Nanobody mutants against a translation elongation factor-like protein

The target is a translation elongation factor-like protein from the Terrabacteria group, possibly a single domain of it: MTEFQVQGIKVGNVEEFRWRFMDALIRLDMSLRVGDKVQIVGPDTDFRQTIRQIRVYHEKVKRGKPGQRVWVPVEEHVRPGDAVVVISRPEEGPRQRLGSA

The starting nanobody, numbered sequentially along its chain: QVQLAESGGGLVQAGGSLRLSCAASGRSDSIGFIGWFRQAPGKERDFVAGIKLRGGRQYYADSVKGRFTITRDNYKNTLYLQMDSLKPEDTAVYYCKGMDFDEDGLDFDDVWGQGTLVTVSS

This is the structural model for those sequences.
Amino acid sequence: MTEFQVQGIKVGNVEEFRWRFMDALIRLDMSLRVGDKVQIVGPDTDFRQTIRQIRVYHEKVKRGKPGQRVWVPVEEHVRPGDAVVVISRPEEGPRQRLGSA
Amino acid sequence: QVQLAESGGGLVQAGGSLRLSCAASGRSDSIGFIGWFRQAPGKERDFVAGIKLRGGRQYYADSVKGRFTITRDNYKNTLYLQMDSLKPEDTAVYYCKGMDFDEDGLDFDDVWGQGTLVTVSS
């Protein structure tokens, strides 16, 4: 058995995928941010991408919060239940360094 | 600013075959996914088949698995949809649509070509 090691923080699971928009509805248990590099992984899914857009309902946001369901464009087909794992997070400027800078 | 052009539609008898083309032109170096969609009269556009250009992984709607096949001409930057064992319910206007993940991801999502009509007679 080849074991794929996931060394990030799982932030949520895919609930739905839409072919027309190539996007996934993700239920978040932890924050997801624009700029995060994630791995999306499941029985038939294993790929990495950078998060370039997050929508809550109709609005683009820079951060999805715990408890939210967010739409995120995805580079490959994903399935309900697939895990979303943040594997790296770049510094997003002064606010993230020490709050307001 | 990717441009996609569909061609190859026509009239065919049930059980027959047809090959659609999707030619990419212009500034298409950032397209990550190309999908075929179809719209029958009075219905919404439905996904038919698609391919992730990096890696070549292919996807098919259940209604066309085993009958439709995506093929690729790397020299012509052209994607083909081979449609075999056609049925009257495959009658629709077929559209090719690309996804560019380097931008907002939504700027060209609703930009469709004029489509190519496929009519399958019984």

All structures and binding effects here are computed predictions, with no experimental measurement behind them.

1. Are G55S, at a CDR2 position with no steady contact, and M99F, at a CDR3 residue resting on target M22, deleterious to binding? No; they are predicted to be highly advantageous, and this mutant becomes the parent. F99 reaches target R20 and F21 as well as M22, although binder K97 loses its hydrogen bond to the target's R20 backbone. S55 makes no steady contact, so the ring's broader packing is the likelier explanation, though neither mutation is tested alone.

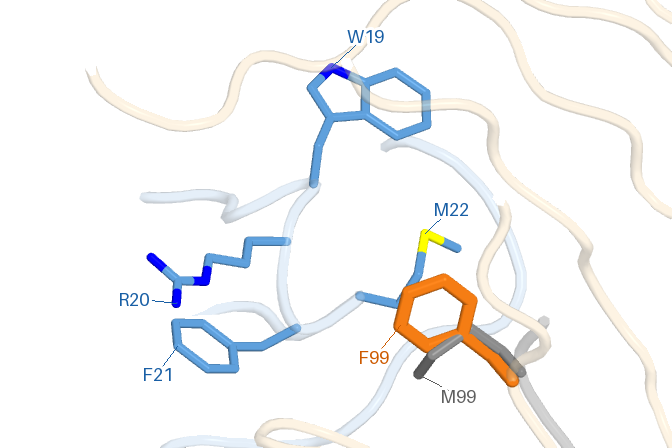
M99F beside target W19, R20, F21 and M22, with the old side chain gray, the new one orange and target residues blue. Here and below, any dashes link polar atoms that lie close in one sampled model; the discussion ignores those that don't recur across predictions.

2. In the parent, binder R57 grazes target D44 and E76, Y59 lies against target W19 and H77, F99 covers target R20 to M22, and L106 meets target R52, Q53 and P73. Do R57K, Y59D, F99L and L106F weaken binding? Yes, sharply, in the prediction. No reliable pose emerges; losing two aromatic contacts at once may be the cause.

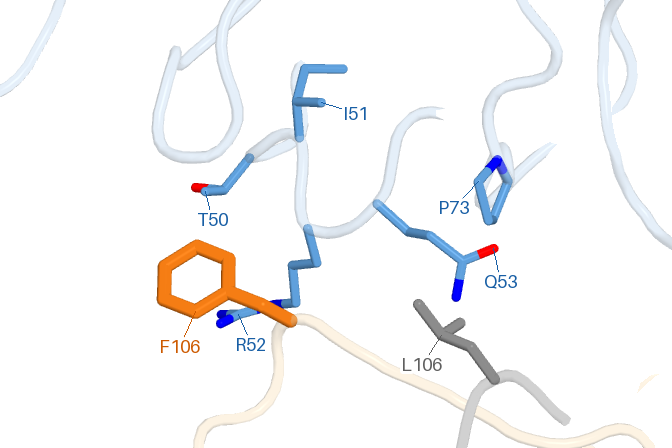
L106F near target R52, Q53 and P73, with the mutant laid onto the parent's pose.

3. What's the likely effect of F33Y, D102E and D107N, where CDR1's F33 contacts target W19 and M22, D102 brushes target R52, and D107 forms salt bridges with target R55 and K60? Likely a large loss in binding. Y33 keeps only M22, E102 still brushes R52, and neutral N107 gives up both salt bridges. The missing charge and the lost tryptophan contact could each contribute.

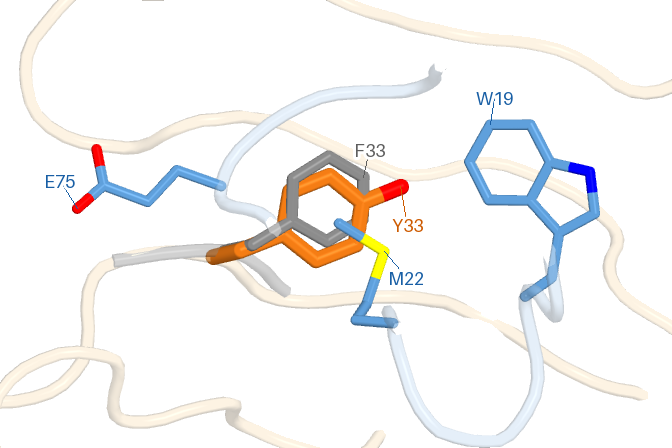
F33Y with target W19, M22 and E75.

4. Are F101G, L106I and D109E deleterious, given that these CDR3 residues touch, respectively, target M22, V74 and E75, the patch around target P73, and, faintly, target F21? Yes, severely so by prediction. The complex cannot be modelled with confidence. Glycine removes a packing ring and loosens the loop, which plausibly outweighs the two conservative mutations.

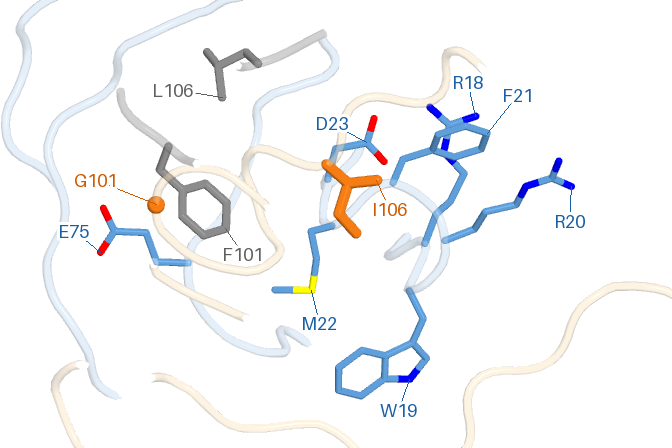
F101G and L106I laid onto the parent's pose, with target R18 to D23 and E75.

5. Do R57G and F101W weaken binding, when R57 only skims target D44 and E76 and F101 sits on target M22, V74 and E75? Yes, a large drop is predicted. No dependable pose is found. Tryptophan may fit poorly in phenylalanine's place, but the lost arginine could also matter.

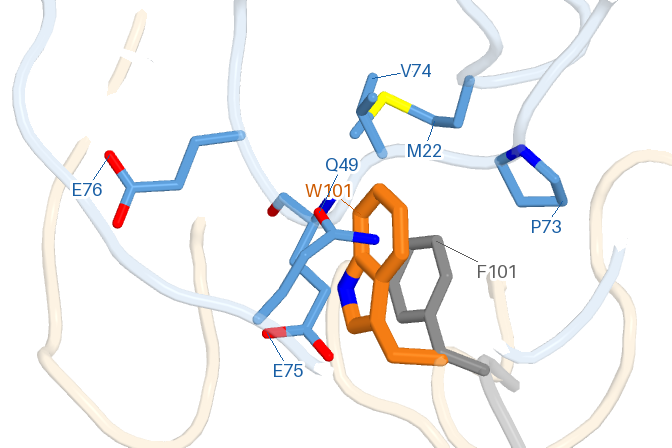
F101W laid onto the parent's pose near target M22, V74 and E75.

6. Binder F99 and F101 share target M22, while D102 and D110 lightly touch target R52 and F21, respectively. What's the likely effect of F99K, F101V, D102I and D110S? Likely a steep loss in binding. The mutant has no convincing pose, perhaps because a charged chain and a short branched one cannot replace two rings on a nonpolar surface.

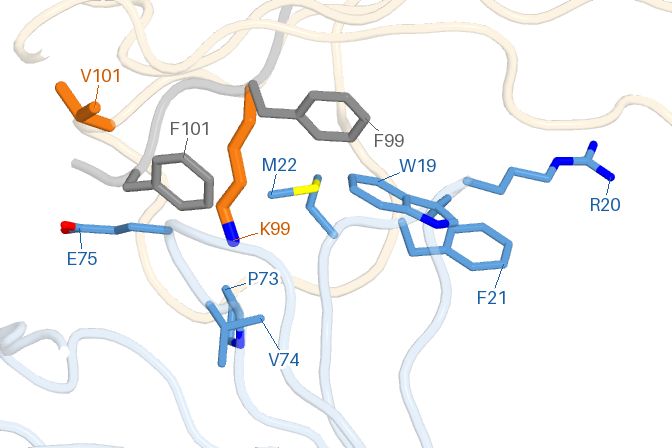
F99K and F101V laid onto the parent's pose beside target R20 to M22 and P73 to E75.

7. Are I34M, F99L and L106E deleterious, with CDR1's I34 making no steady contact, F99 on target R20 to M22, and L106 on target R52, Q53 and P73? Yes, they are predicted to be very harmful. The pose is again uncertain. F99L recurs from mutant 2, hinting that leucine is a poor substitute for the ring.

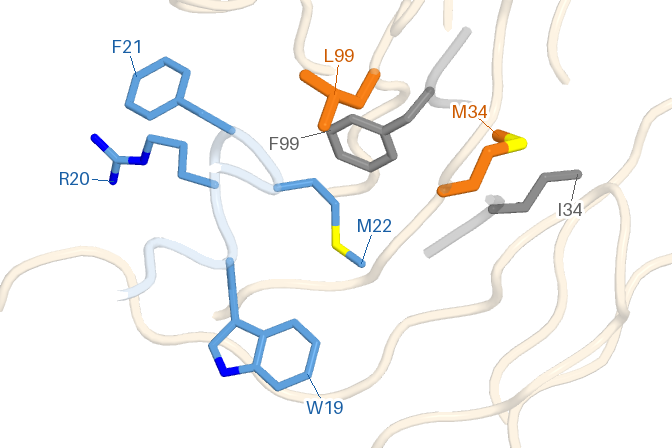
F99L and I34M, with target W19, R20, F21 and M22.

8. Do R57K, Y59R, F101P and D107S weaken binding? The old residues meet, in order, target D44 and E76 (lightly); W19 and H77; M22, V74 and E75; and R55 and K60. Yes, predicted binding falls greatly. The nanobody docks differently, with R59 against target P66 and the D29 backbone, and the other three make no lasting contact. Too many anchors probably disappear together.

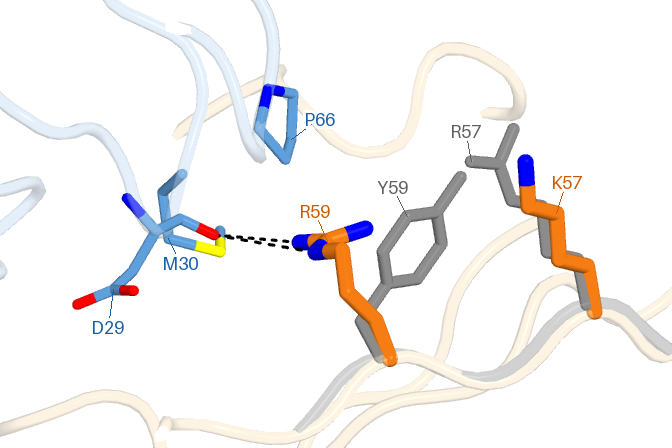
Y59R and R57K near target D29, M30 and P66, with the parent laid onto the new pose.

9. What's the likely effect of F101Y, G105L, L106E and D109F in CDR3, where F101 and L106 flank target P73 to E75, G105 has no steady partner, and D109 grazes target F21? Likely a major loss in binding. The pose shifts, Y101 moves to target R52, E106 just reaches target K60, and L105 and F109 find no partner. Binder E103 gains a salt bridge to target R52, but binder K52 loses its own to target E76. The lost nonpolar packing may be decisive.

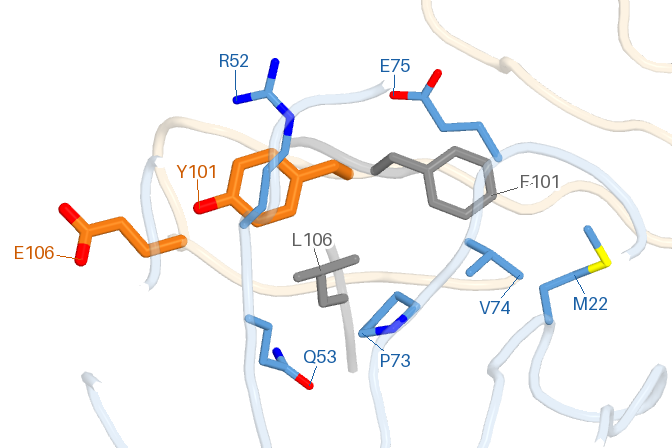
F101Y and L106E with target M22, R52, Q53 and P73 to E75.

10. CDR2's K52 forms a salt bridge with target E76, F99 covers target R20 to M22, and D109 grazes target F21. Are K52Y, F99W and D109F deleterious? No; they are predicted to be advantageous, and this mutant is the new parent. In a shifted pose, Y52 lies against target W19, M22, E75, E76 and H77, W99 meets target M22, P73 and V74, and F109 has no steady contact. Binder S55 now hydrogen-bonds to target E76, and binder K97 regains the target's R20 backbone and adds M22. Tyrosine's broad face plausibly repays the lost salt bridge, though W99 may share the credit.

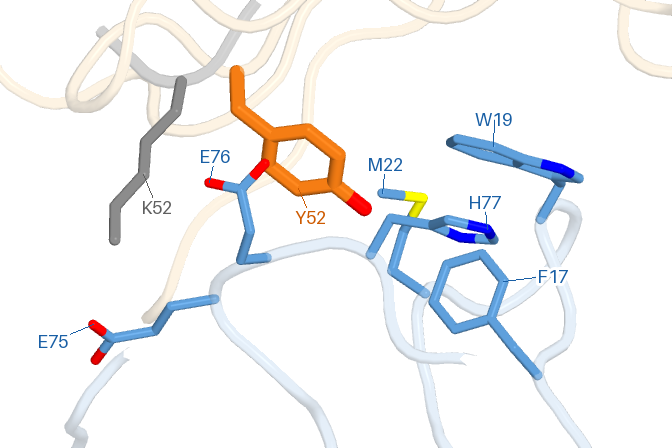
K52Y among target F17, W19, M22, E75, E76 and H77.

11. Do Y52A, W99L, F101Y and G105L weaken binding, with Y52 and W99 placed as just described, F101 now on target R52, P73 and E75, and G105 brushing target R52? Yes, heavily, according to the prediction. A52 retains only E76, L99 skims the surface, Y101 keeps only R52, and L105 makes no steady contact. Shrinking two rings probably leaves target M22 poorly covered.

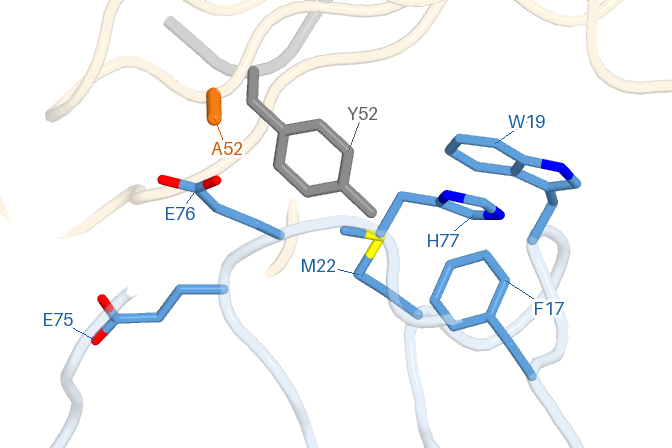
Y52A among target W19, M22, E75, E76 and H77.

12. What's the likely effect of Y52G and S55R, replacing the tyrosine that spans target W19 to H77 and the serine bonded to target E76? Likely a large loss in binding. The pose shifts, G52 loses contact, and R55 leans on E76 without a salt bridge. Binder R54 pairs with target E75, apparently too little to make up for the ring.

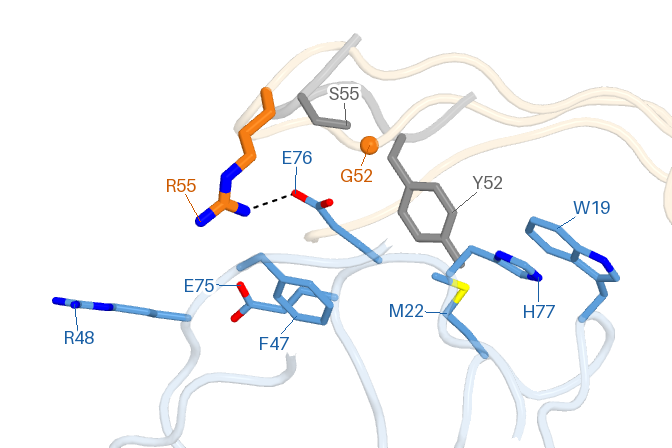
Y52G and S55R near target W19, M22, E75, E76 and H77.

13. Binder F33 and Y52 both touch target W19 and M22, R57 hydrogen-bonds to the target's D44 backbone, and D102 has no steady partner. Are F33H, Y52W, R57L and D102E deleterious? Yes, strongly so in the model. No trustworthy pose results. A more polar ring at 33 and a bulkier one at 52 may spoil the fit around W19.

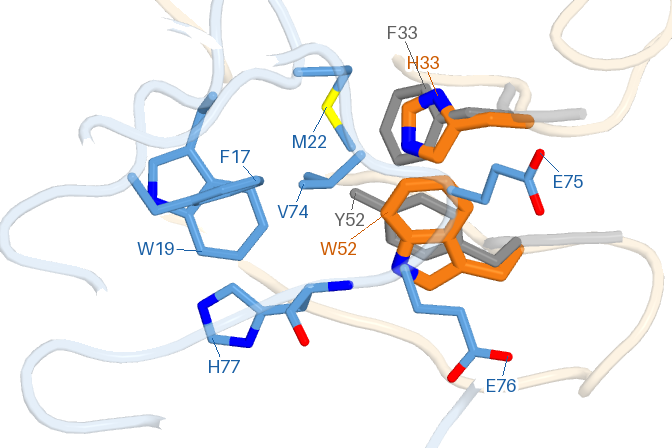
Y52W and F33H with target W19, M22 and V74 to H77.

14. Do Y52A and D110N weaken binding, given Y52's spread across target W19, M22 and E75 to H77 and D110's faint touch on target R20? Yes, they are expected to. A52 keeps only E76, N110 has no steady contact, and binder K97 lets go of target R20 and M22. A new salt bridge from binder R54 to target E75 seems again unable to replace the tyrosine.

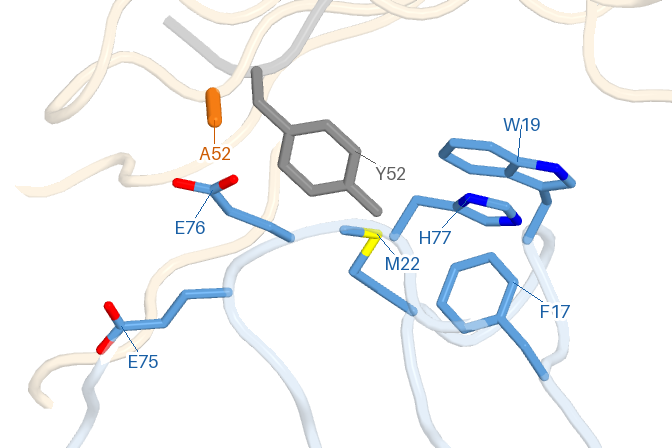
Y52A beside target F17, W19, M22 and E75 to H77.

15. What's the likely effect of F33Y, Y59L, F101Y and D107P? In the parent these positions contact, in order, target W19 and M22; W19, E76 and H77; R52, P73 and E75; and Q53 and K60. Likely a deep loss in binding. The pose shifts: Y33 disengages, L59 keeps only H77, Y101 bonds to the E75 backbone, and P107 moves to M22. Positions 33, 52 and 59 all leave target W19, which probably outweighs the new polar contacts.

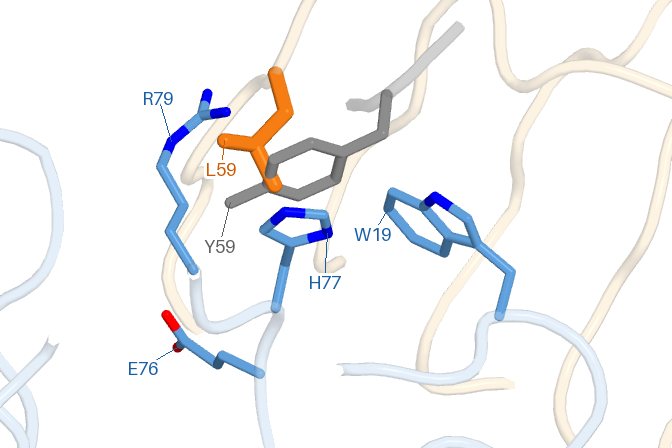
Y59L with target W19, E76, H77 and R79.

16. CDR1's G32 has no steady contact, W99 rests on target M22, P73 and V74, L106 skims target R52, Q53 and K60, and D110 skims target R20. Are G32R, W99F, L106E and D110N deleterious? No; they are predicted to be advantageous, and all are kept. R32 and binder R54 both form salt bridges with target E75, F99 holds M22, E106 brushes R52, and N110 hydrogen-bonds to the target's F21 backbone. Binder F108 takes up E75 as F101 leaves it. Pairing that acid may explain the gain. L106E and D110N also appear in weaker mutants, so their effects remain unresolved.

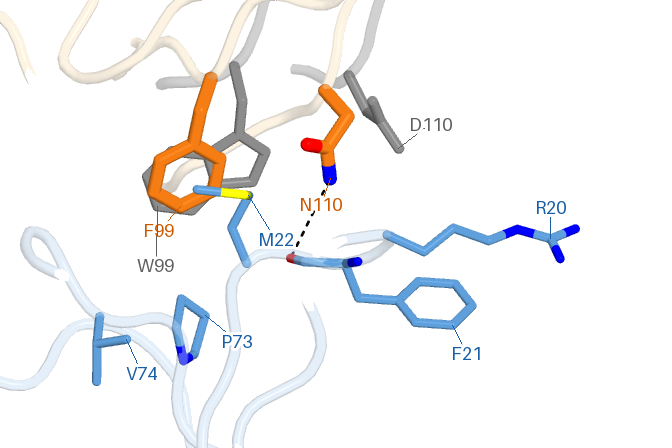
W99F and D110N with target R20, F21, M22, P73 and V74.

Mutant 16 is the best overall, predicted to bind far better than the start, with a confidently modelled interface. It carries G32R, K52Y, G55S, M99F, L106E, D109F and D110N: QVQLAESGGGLVQAGGSLRLSCAASGRSDSIRFIGWFRQAPGKERDFVAGIYLRSGRQYYADSVKGRFTITRDNYKNTLYLQMDSLKPEDTAVYYCKGFDFDEDGEDFFNVWGQGTLVTVSS

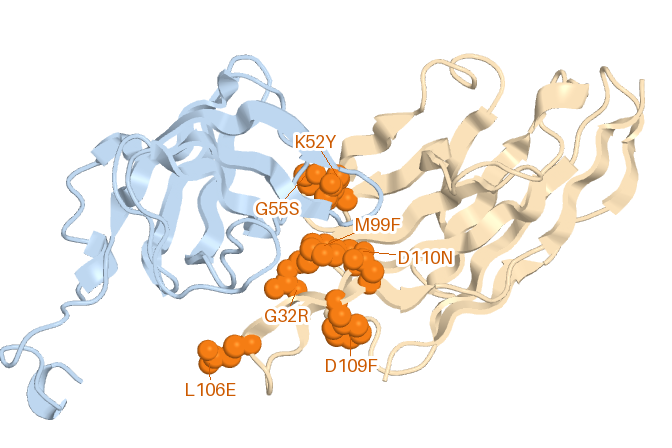
The final complex, with the target pale blue, the binder pale orange and side chains that differ from the start as orange spheres.

What does this target want from a binder? The predictions favor aromatic cover over target W19 and M22: binder F33 and Y52 on both, Y59 and framework F37 and F47 on W19, and phenylalanine or tryptophan at 99 on M22. Binder F101 and F108 add packing at target R52. Around these rings, the predictions favor binder R32 and R54 facing target E75, S55 facing E76, and D107 near Q53, with binder R57, K97 and N110 bonding to the target's backbone.

They disfavor shrinking Y52, putting leucine or lysine at 99, and replacing F33, Y59, F101 or D107. Because mutations always come in groups, these are patterns rather than isolated effects, but new salt bridges appear to help only while the aromatic core stays in place.